# Side-chain requirements for a minibinder against a sigma-70 domain

A binding site that mixes exposed hydrocarbon with charges of both signs poses a double problem: a partner must cover the nonpolar groups without stranding polar ones away from water. The target here, an RNA polymerase sigma-70 domain-containing protein from Pseudomonadota, presented such a site, with leucines, methionines and a tryptophan lying among acidic and basic residues.

Target sequence: MTGGQSDPSELVEAENFAEDSMGRLHLALADLDDRSRDILERRWLLDNKSTLHELAAEYQVSAERIRQLEANALKKLRAAMVA

Starting sequence of the 85-residue helical minibinder: NSAERARRNARLMALRAYLSFTDRNPGMSEKMSIRLLRRLLKRAEKLPPMSDQAIYNESMKLVKALAAELAAEDEDEDEDEDEDD

Predicted structure:
């Protein structure tokens, strides 16, 4: 009776997604240097998001430099997720 | 606290969808790509509670729809940098 509850296709699908999603994303974030990861978190992931100008003031660089660091970090994440 | 963690997780799953979409669509300008990410995350954090897999699947649908919206708006829109990044 219990054997009829299994669904092999559902099990395989869940296993593939969970392993790829959690592992790759966490590894990619950990591979960023501290500044790049801080910028991504404060720009996009936290509830109280920062502007480019706020981060520029804190890191003592131009707002354009913060934008470049953000773009490079996103590019690194994209490459890690595809590879 | 737990609500904050759930929102961060939704943003992470949406970010993953954004990365996949932009890999397939490399011709989008950097400015438009950032606008797409901003809109996607706003939508994803408002999703009802659901699994990581479901959030990712919904985010893939959302990113395609939002990209089409931005393309339709692009002719007239020139946002000031002070309002949103």
């Amino acid at each position: 009776m219990t054997g009829g509850q299994s669904d092999p296709s559902e099990l395989v699908e869940a296993e593939n997604f969970a392993e790829d999603s959690m592992g790759r994303l966490h590894l990619a974030l950990a591979d960023l240097d501290d500044r790049s990861r801080d910028i991504l978190e404060r720009r996009w992931l936290l509830d109280n998001k920062s502007t480019l100008h706020e981060l520029a003031a804190e890191y003592q660089v131009s707002a354009e430099r913060i934008r470049q660091l953000e773009a490079n970090a996103l590019k690194k994440l994209r490459a890690a997720m595809v590879a | 606290n737990s609500a904050e963690r759930a929102r961060r997780n939704a943003r992470l799953m949406a970010l993953r969808a954004y990365l996949s979409f932009t890999d397939r669509n490399p011709g989008m300008s950097e400015k438009m790509s950032i606008r797409l990410l901003r809109r996607l995350l706003k939508r994803a954090e408002k999703l009802p509670p659901m699994s990581d897999q479901a959030i990712y699947n919904e985010s893939m649908k959302l990113v395609k729809a939002l990209a089409a919206e931005l393309a339709a708006e692009d002719e007239d829109e020139d946002e000031d940098e002070d309002e949103d990044d």

Every structure and binding outcome described here was computed, and none was measured in an experiment. Each mutant of the binder was made from the current lead, the best design up to that point, and compared with it.

## 1. Ser20Tyr

Ser20Tyr scored above the starting design and became the current lead. Neither the small serine nor the aromatic tyrosine held a steady contact with the target from this position in helix 1, so the contacts did not explain the gain.

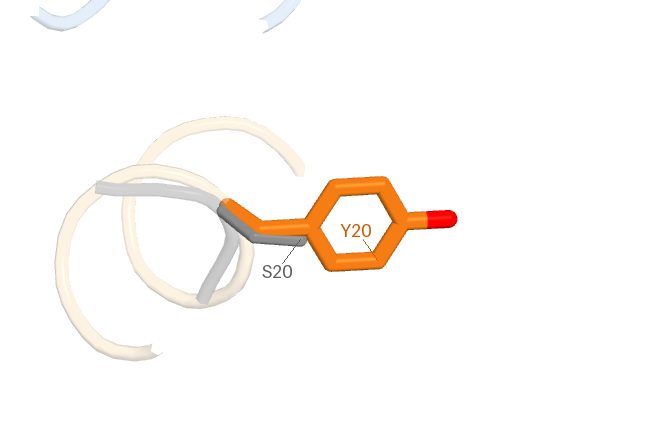
Ser20Tyr, with the old side chain gray and the new one orange; target residues, blue in close-ups, are too distant to appear here. Only one of the repeated predictions is pictured each time, with dashes for its possible hydrogen bonds; the discussion ignores those that don't recur across predictions.

## 2. Arg7Trp/Met13Phe/Tyr18Asp

The triple mutant Arg7Trp/Met13Phe/Tyr18Asp scored far below the current lead. In the lead's first helix, Arg7 formed a salt bridge with target Asp47, Met13 rested against target Met22, and Tyr18 grazed target Arg78. The mutant could not be placed reliably on the target, leaving its contacts unknown and no single mutation to blame.

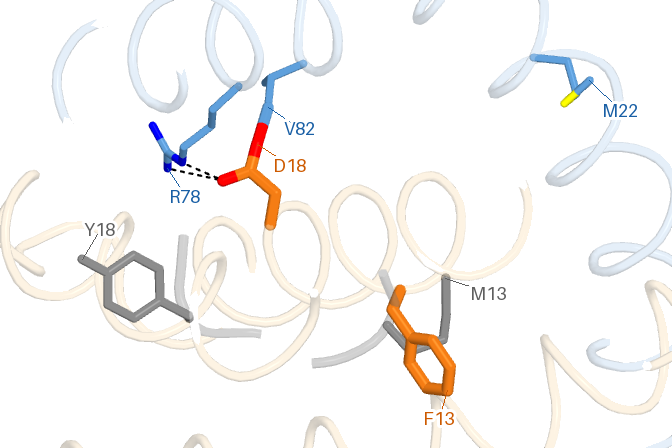
Met13Phe and Tyr18Asp with target Met22, Arg78 and Val82.

## 3. Arg11Gly

Arg11Gly was predicted to diminish binding. From helix 1, the arginine had lain against target Leu45, hydrogen-bonded to its backbone and paired with target Asp47. Glycine kept only a marginal contact with Leu45. The lost interactions were a likely cause, although glycine also tends to destabilize helices.

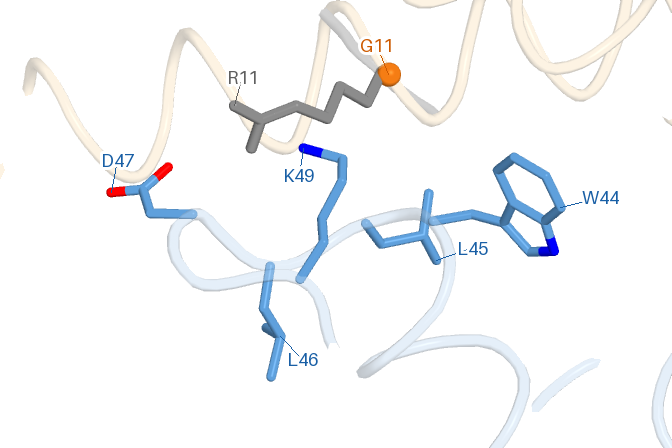
Arg11Gly beside target Trp44, Leu45, Leu46, Asp47 and Lys49.

## 4. Leu19Phe

With Leu19Phe, the design scored below the current lead. This helix 1 leucine nestled against target Leu77, Arg78 and Met81, and phenylalanine additionally reached target Leu74. However, target Arg78 lost both its hydrogen bond to binder Thr22 and its packing with binder Asp23, suggesting that the ring fitted at its neighbours' expense.

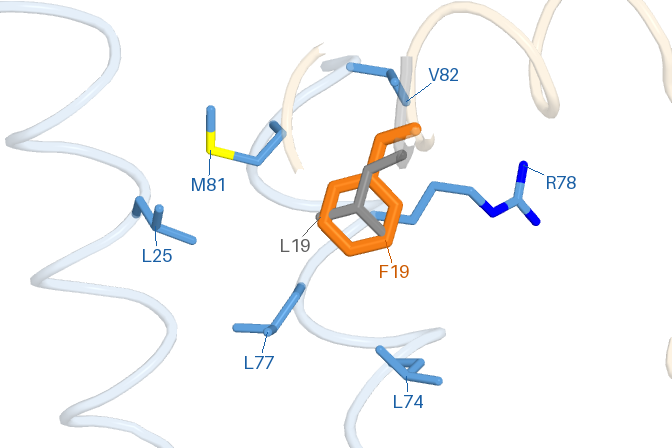
Leu19Phe among target Leu74, Leu77, Arg78 and Met81.

## 5. Leu19Phe/Leu37Phe/Arg38Lys

Leu19Phe/Leu37Phe/Arg38Lys was predicted to diminish binding sharply. Binder Phe19 again reached target Leu74, while position 37 in helix 2 lost its contact with that residue. Binder Phe37 and Lys38 both stayed on target Trp44, but binder Ile34 left it, and binder Asp23 came away from target Arg78. The fall exceeded that of Leu19Phe alone, implicating the helix 2 mutations in this combination without distinguishing between them.

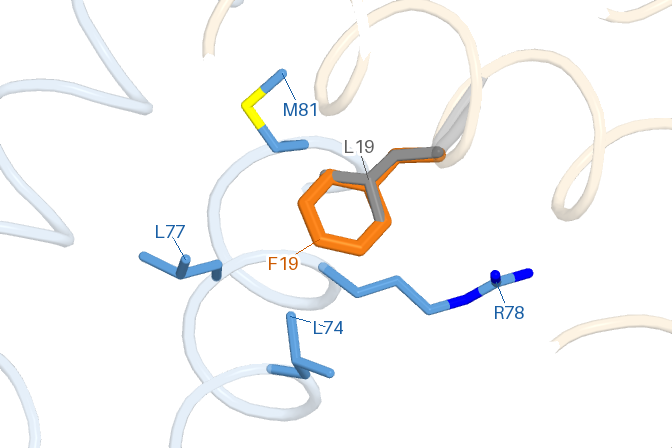
Leu19Phe with target Leu74, Leu77, Arg78 and Met81, the old binder superimposed on the new pose.

## 6. Leu19Glu

Leu19Glu scored far below the current lead. Glutamate retained the contact with target Arg78 but gave up those with target Leu77 and Met81. A carboxylate is costly to strip of water, and it was probably a poor substitute for leucine against these nonpolar side chains.

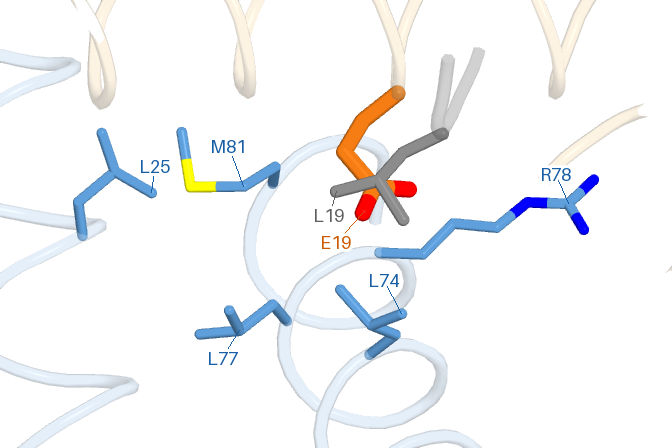
Leu19Glu facing target Leu77, Arg78 and Met81.

## 7. Arg8Asn

For Arg8Asn, the prediction was diminished binding. Arginine had extended from helix 1 across target Leu45 and formed a salt bridge with target Glu41. The shorter, neutral asparagine merely brushed target Leu45, Leu46 and Asp47, so the position appeared to need length, positive charge or both.

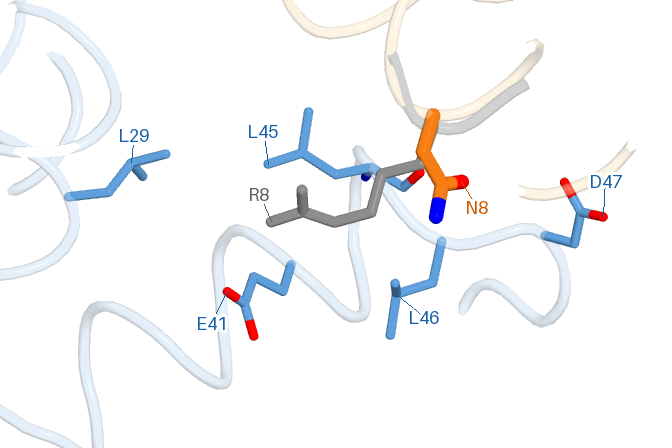
Arg8Asn near target Glu41, Leu45, Leu46 and Asp47.

## 8. Glu4His/Leu19Asp/Leu41Met

The combination Glu4His/Leu19Asp/Leu41Met scored below the current lead. In helix 1, His4 replaced a like-charge approach to target Asp47 with a hydrogen bond and packing, while in helix 2, Met41 stayed on target Trp44. Binder Asp19 gained a salt bridge to target Arg78 but lost target Leu77 and Met81. That loss echoed Leu19Glu, although three mutations and several shifted contacts elsewhere prevented a firm attribution.

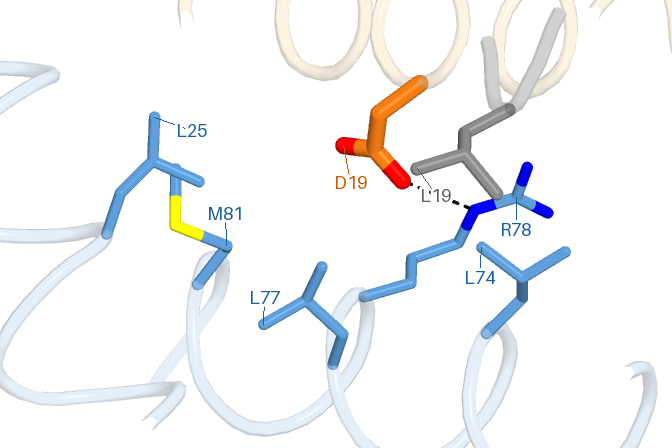
Leu19Asp alongside target Leu77, Arg78 and Met81.

## 9. Leu37Ser

Leu37Ser scored about level with the current lead and was not retained. Serine still touched target Trp44 but no longer reached target Leu74. Binder Ile34 and Arg38 left the tryptophan while binder Leu15 and Tyr18 met it, a rearrangement that may have compensated for the smaller side chain.

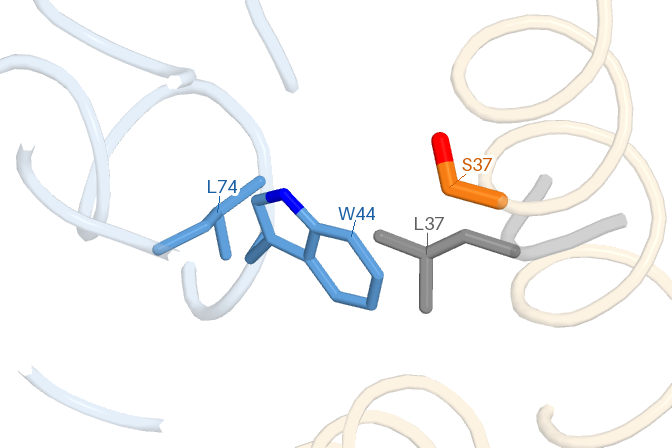
Leu37Ser with target Trp44 and Leu74.

## 10. Glu4Asn

Glu4Asn was predicted to diminish binding. It removed a negative charge near target Asp47, which the asparagine scarcely reached, and binder Arg11 gained packing on that aspartate. Relieving repulsion would ordinarily help, so these contacts did not account for the result.

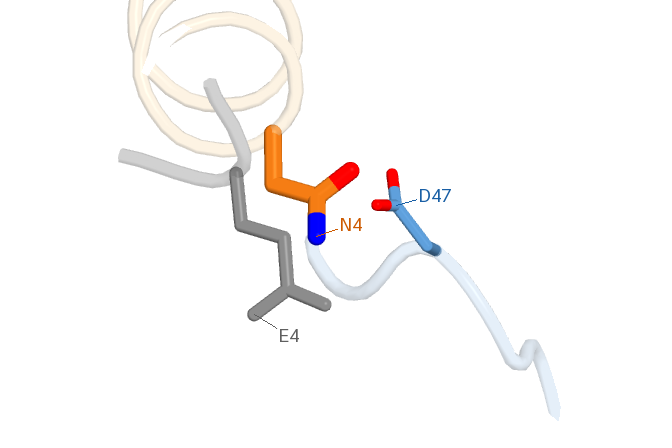
Glu4Asn next to target Asp47.

## 11. Leu15Phe

The Leu15Phe mutant scored below the current lead. Leucine in this helix 1 position only skimmed target Leu45, Leu74 and Leu77, whereas phenylalanine pressed against all three and target Leu25. Meanwhile, binder Arg8 lost its salt bridge to target Glu41. Fuller packing may therefore have cost a more valuable polar interaction.

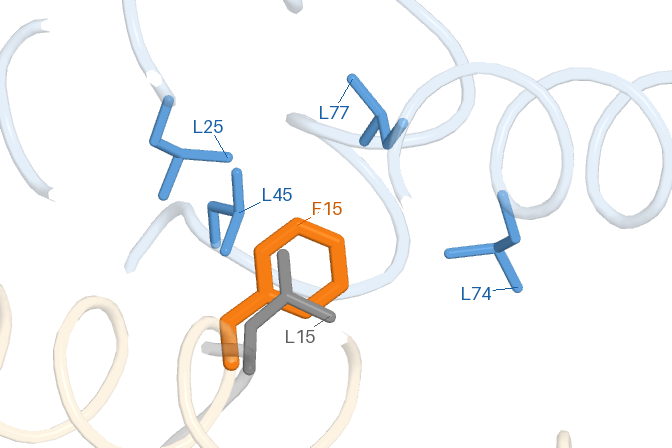
Leu15Phe amid target Leu25, Leu45, Leu74 and Leu77.

## 12. Arg11Glu

The charge reversal Arg11Glu was predicted to diminish binding greatly. Glutamate remained against target Leu45 and found a salt bridge with target Lys49, but the backbone hydrogen bond and the pairing with target Asp47 disappeared. So did the bridge from binder Arg8 to target Glu41. The new ion pair apparently could not repay these losses.

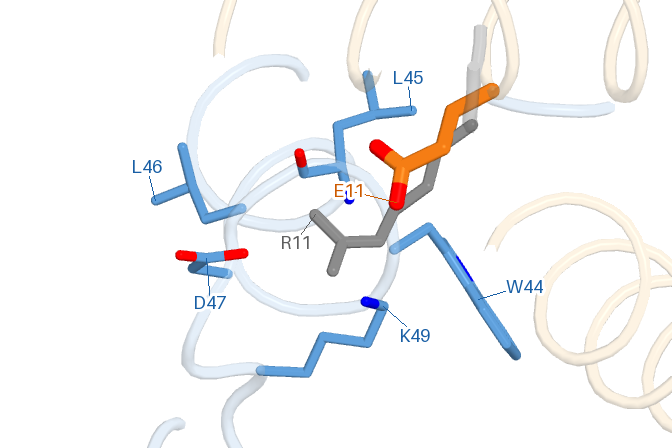
Arg11Glu with target Leu45, Asp47 and Lys49.

## 13. Arg11Asn

Arg11Asn left predicted binding essentially unchanged, and the current lead kept its arginine. Asparagine lost the salt bridge to target Asp47 but preserved both the packing on target Leu45 and the hydrogen bond to its backbone. Binder Glu4 also ceased to lie close to target Asp47. Because glycine and glutamate had both lacked the backbone hydrogen bond, that bond seemed more important here than positive charge.

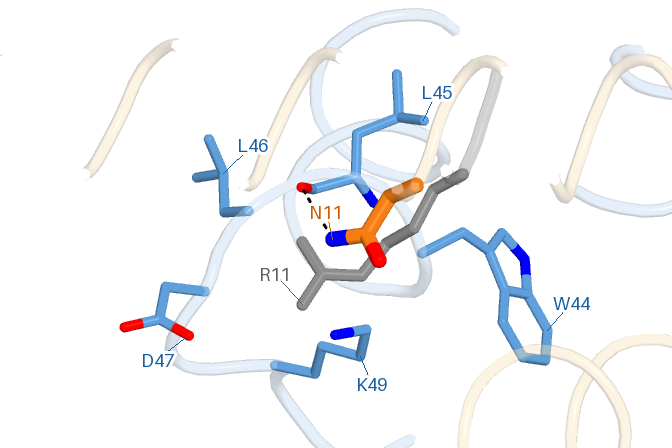
Arg11Asn beside target Leu45, Asp47 and Lys49.

## 14. Asn9Phe/Thr22Glu/Glu83Ser

Asn9Phe/Thr22Glu/Glu83Ser scored below the current lead. In helix 1, position 9 touched target Met22 before and after, while position 22 exchanged a hydrogen bond to target Arg78 for a salt bridge and packing. Position 83, in helix 4, had no lasting target contact in either form. Nothing in these contacts clearly explained the decline.

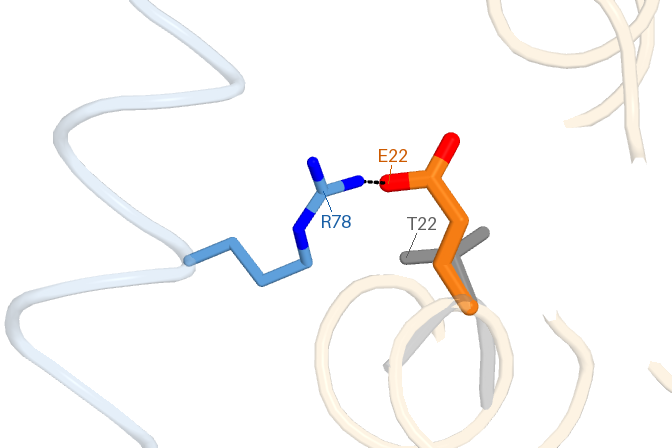
Thr22Glu with target Arg78, the old binder overlaid on the new pose.

## 15. Leu41Ile

Leu41Ile was predicted to boost binding and joined Ser20Tyr in the current lead. Both isomers lay against target Trp44 from helix 2. Branching closer to the backbone may have improved the local fit, but the unchanged contact gave no direct explanation.

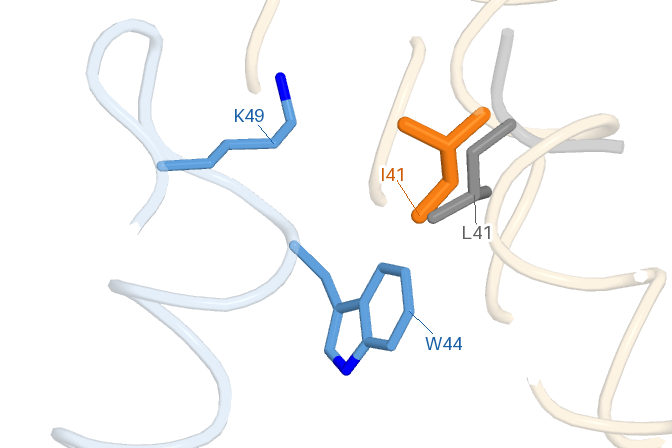
Leu41Ile near target Trp44 and Lys49.

## 16. Arg16Ile/Glu81Val/Asp85Tyr

Arg16Ile/Glu81Val/Asp85Tyr scored above the current lead and replaced it. In helix 1, Arg16 had hydrogen-bonded to target Ser21 and touched target Met81; isoleucine packed against both and added target Leu25. Binder Met13, Leu15 and Tyr20 gained contacts with target Ala18, Leu25 and Phe17, respectively. Binder position 81 still had no steady partner, while terminal position 85 traded contacts with target Leu52 and His53 for a glancing one with target Thr51. Closer nonpolar packing around Ile16 was a plausible cause, but none of these mutations was tested alone.

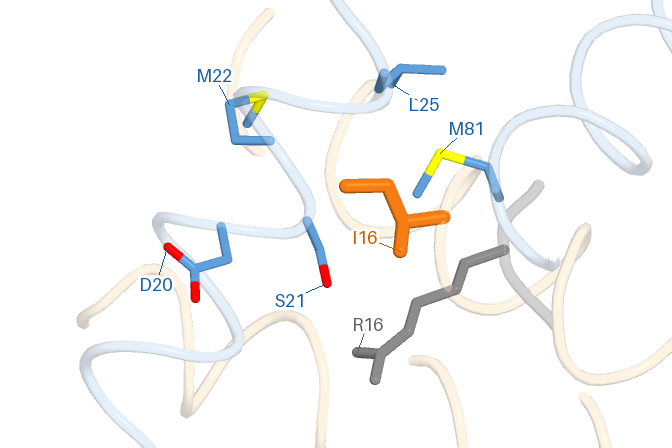
Arg16Ile with target Ser21, Met22, Leu25 and Met81.

## The resulting design and the target's preferences

The best design overall carried Arg16Ile/Ser20Tyr/Leu41Ile/Glu81Val/Asp85Tyr and scored far above the start, with a confidently predicted interface.

Final sequence: NSAERARRNARLMALIAYLYFTDRNPGMSEKMSIRLLRRLIKRAEKLPPMSDQAIYNESMKLVKALAAELAAEDEDEDEDVDEDY

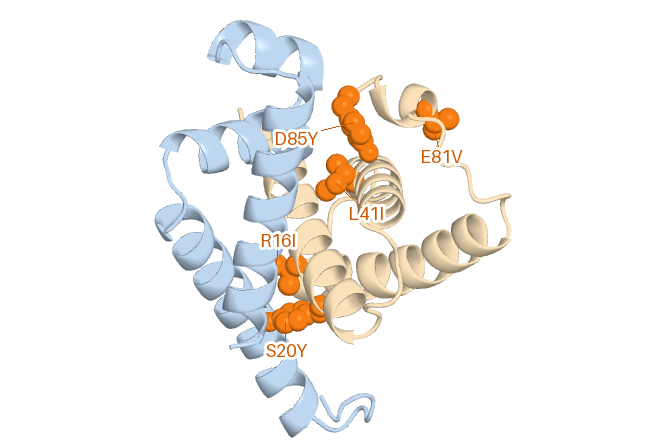
The whole final complex, with the target pale blue, the binder pale orange and side chains that differ from the start as orange spheres.

The predictions favored a binder whose first helix carried most of the interface. Its polar portion called for arginine at position 8, paired with target Glu41, and a hydrogen-bond donor at position 11, arginine or asparagine, for the backbone of target Leu45. Binder Arg7 paired with target Asp47, and glutamate was preferred to asparagine at position 4 for reasons that remained unclear.

Further along, the favored surface was aliphatic, with binder Leu12, Met13, Leu15, Ile16 and Leu19 covering target Met22, Leu25, Leu77 and Met81. Binder Thr22 and Asp23 engaged target Arg78. Tyrosine was preferred to serine at position 20, and in the final model it lay against target Phe17, Met81 and Val82 and hydrogen-bonded to target Arg24. In helix 2, Ile34, Leu37 and Arg38 covered target Trp44, although position 37 tolerated serine. Isoleucine was favored at binder position 41, even though its tryptophan contact did not persist in the final model.

The predictions argued against acidic residues at binder positions 11 and 19, glycine at 11, asparagine at 8, and phenylalanine at 15 or 19, where added packing came with the loss of a polar contact elsewhere.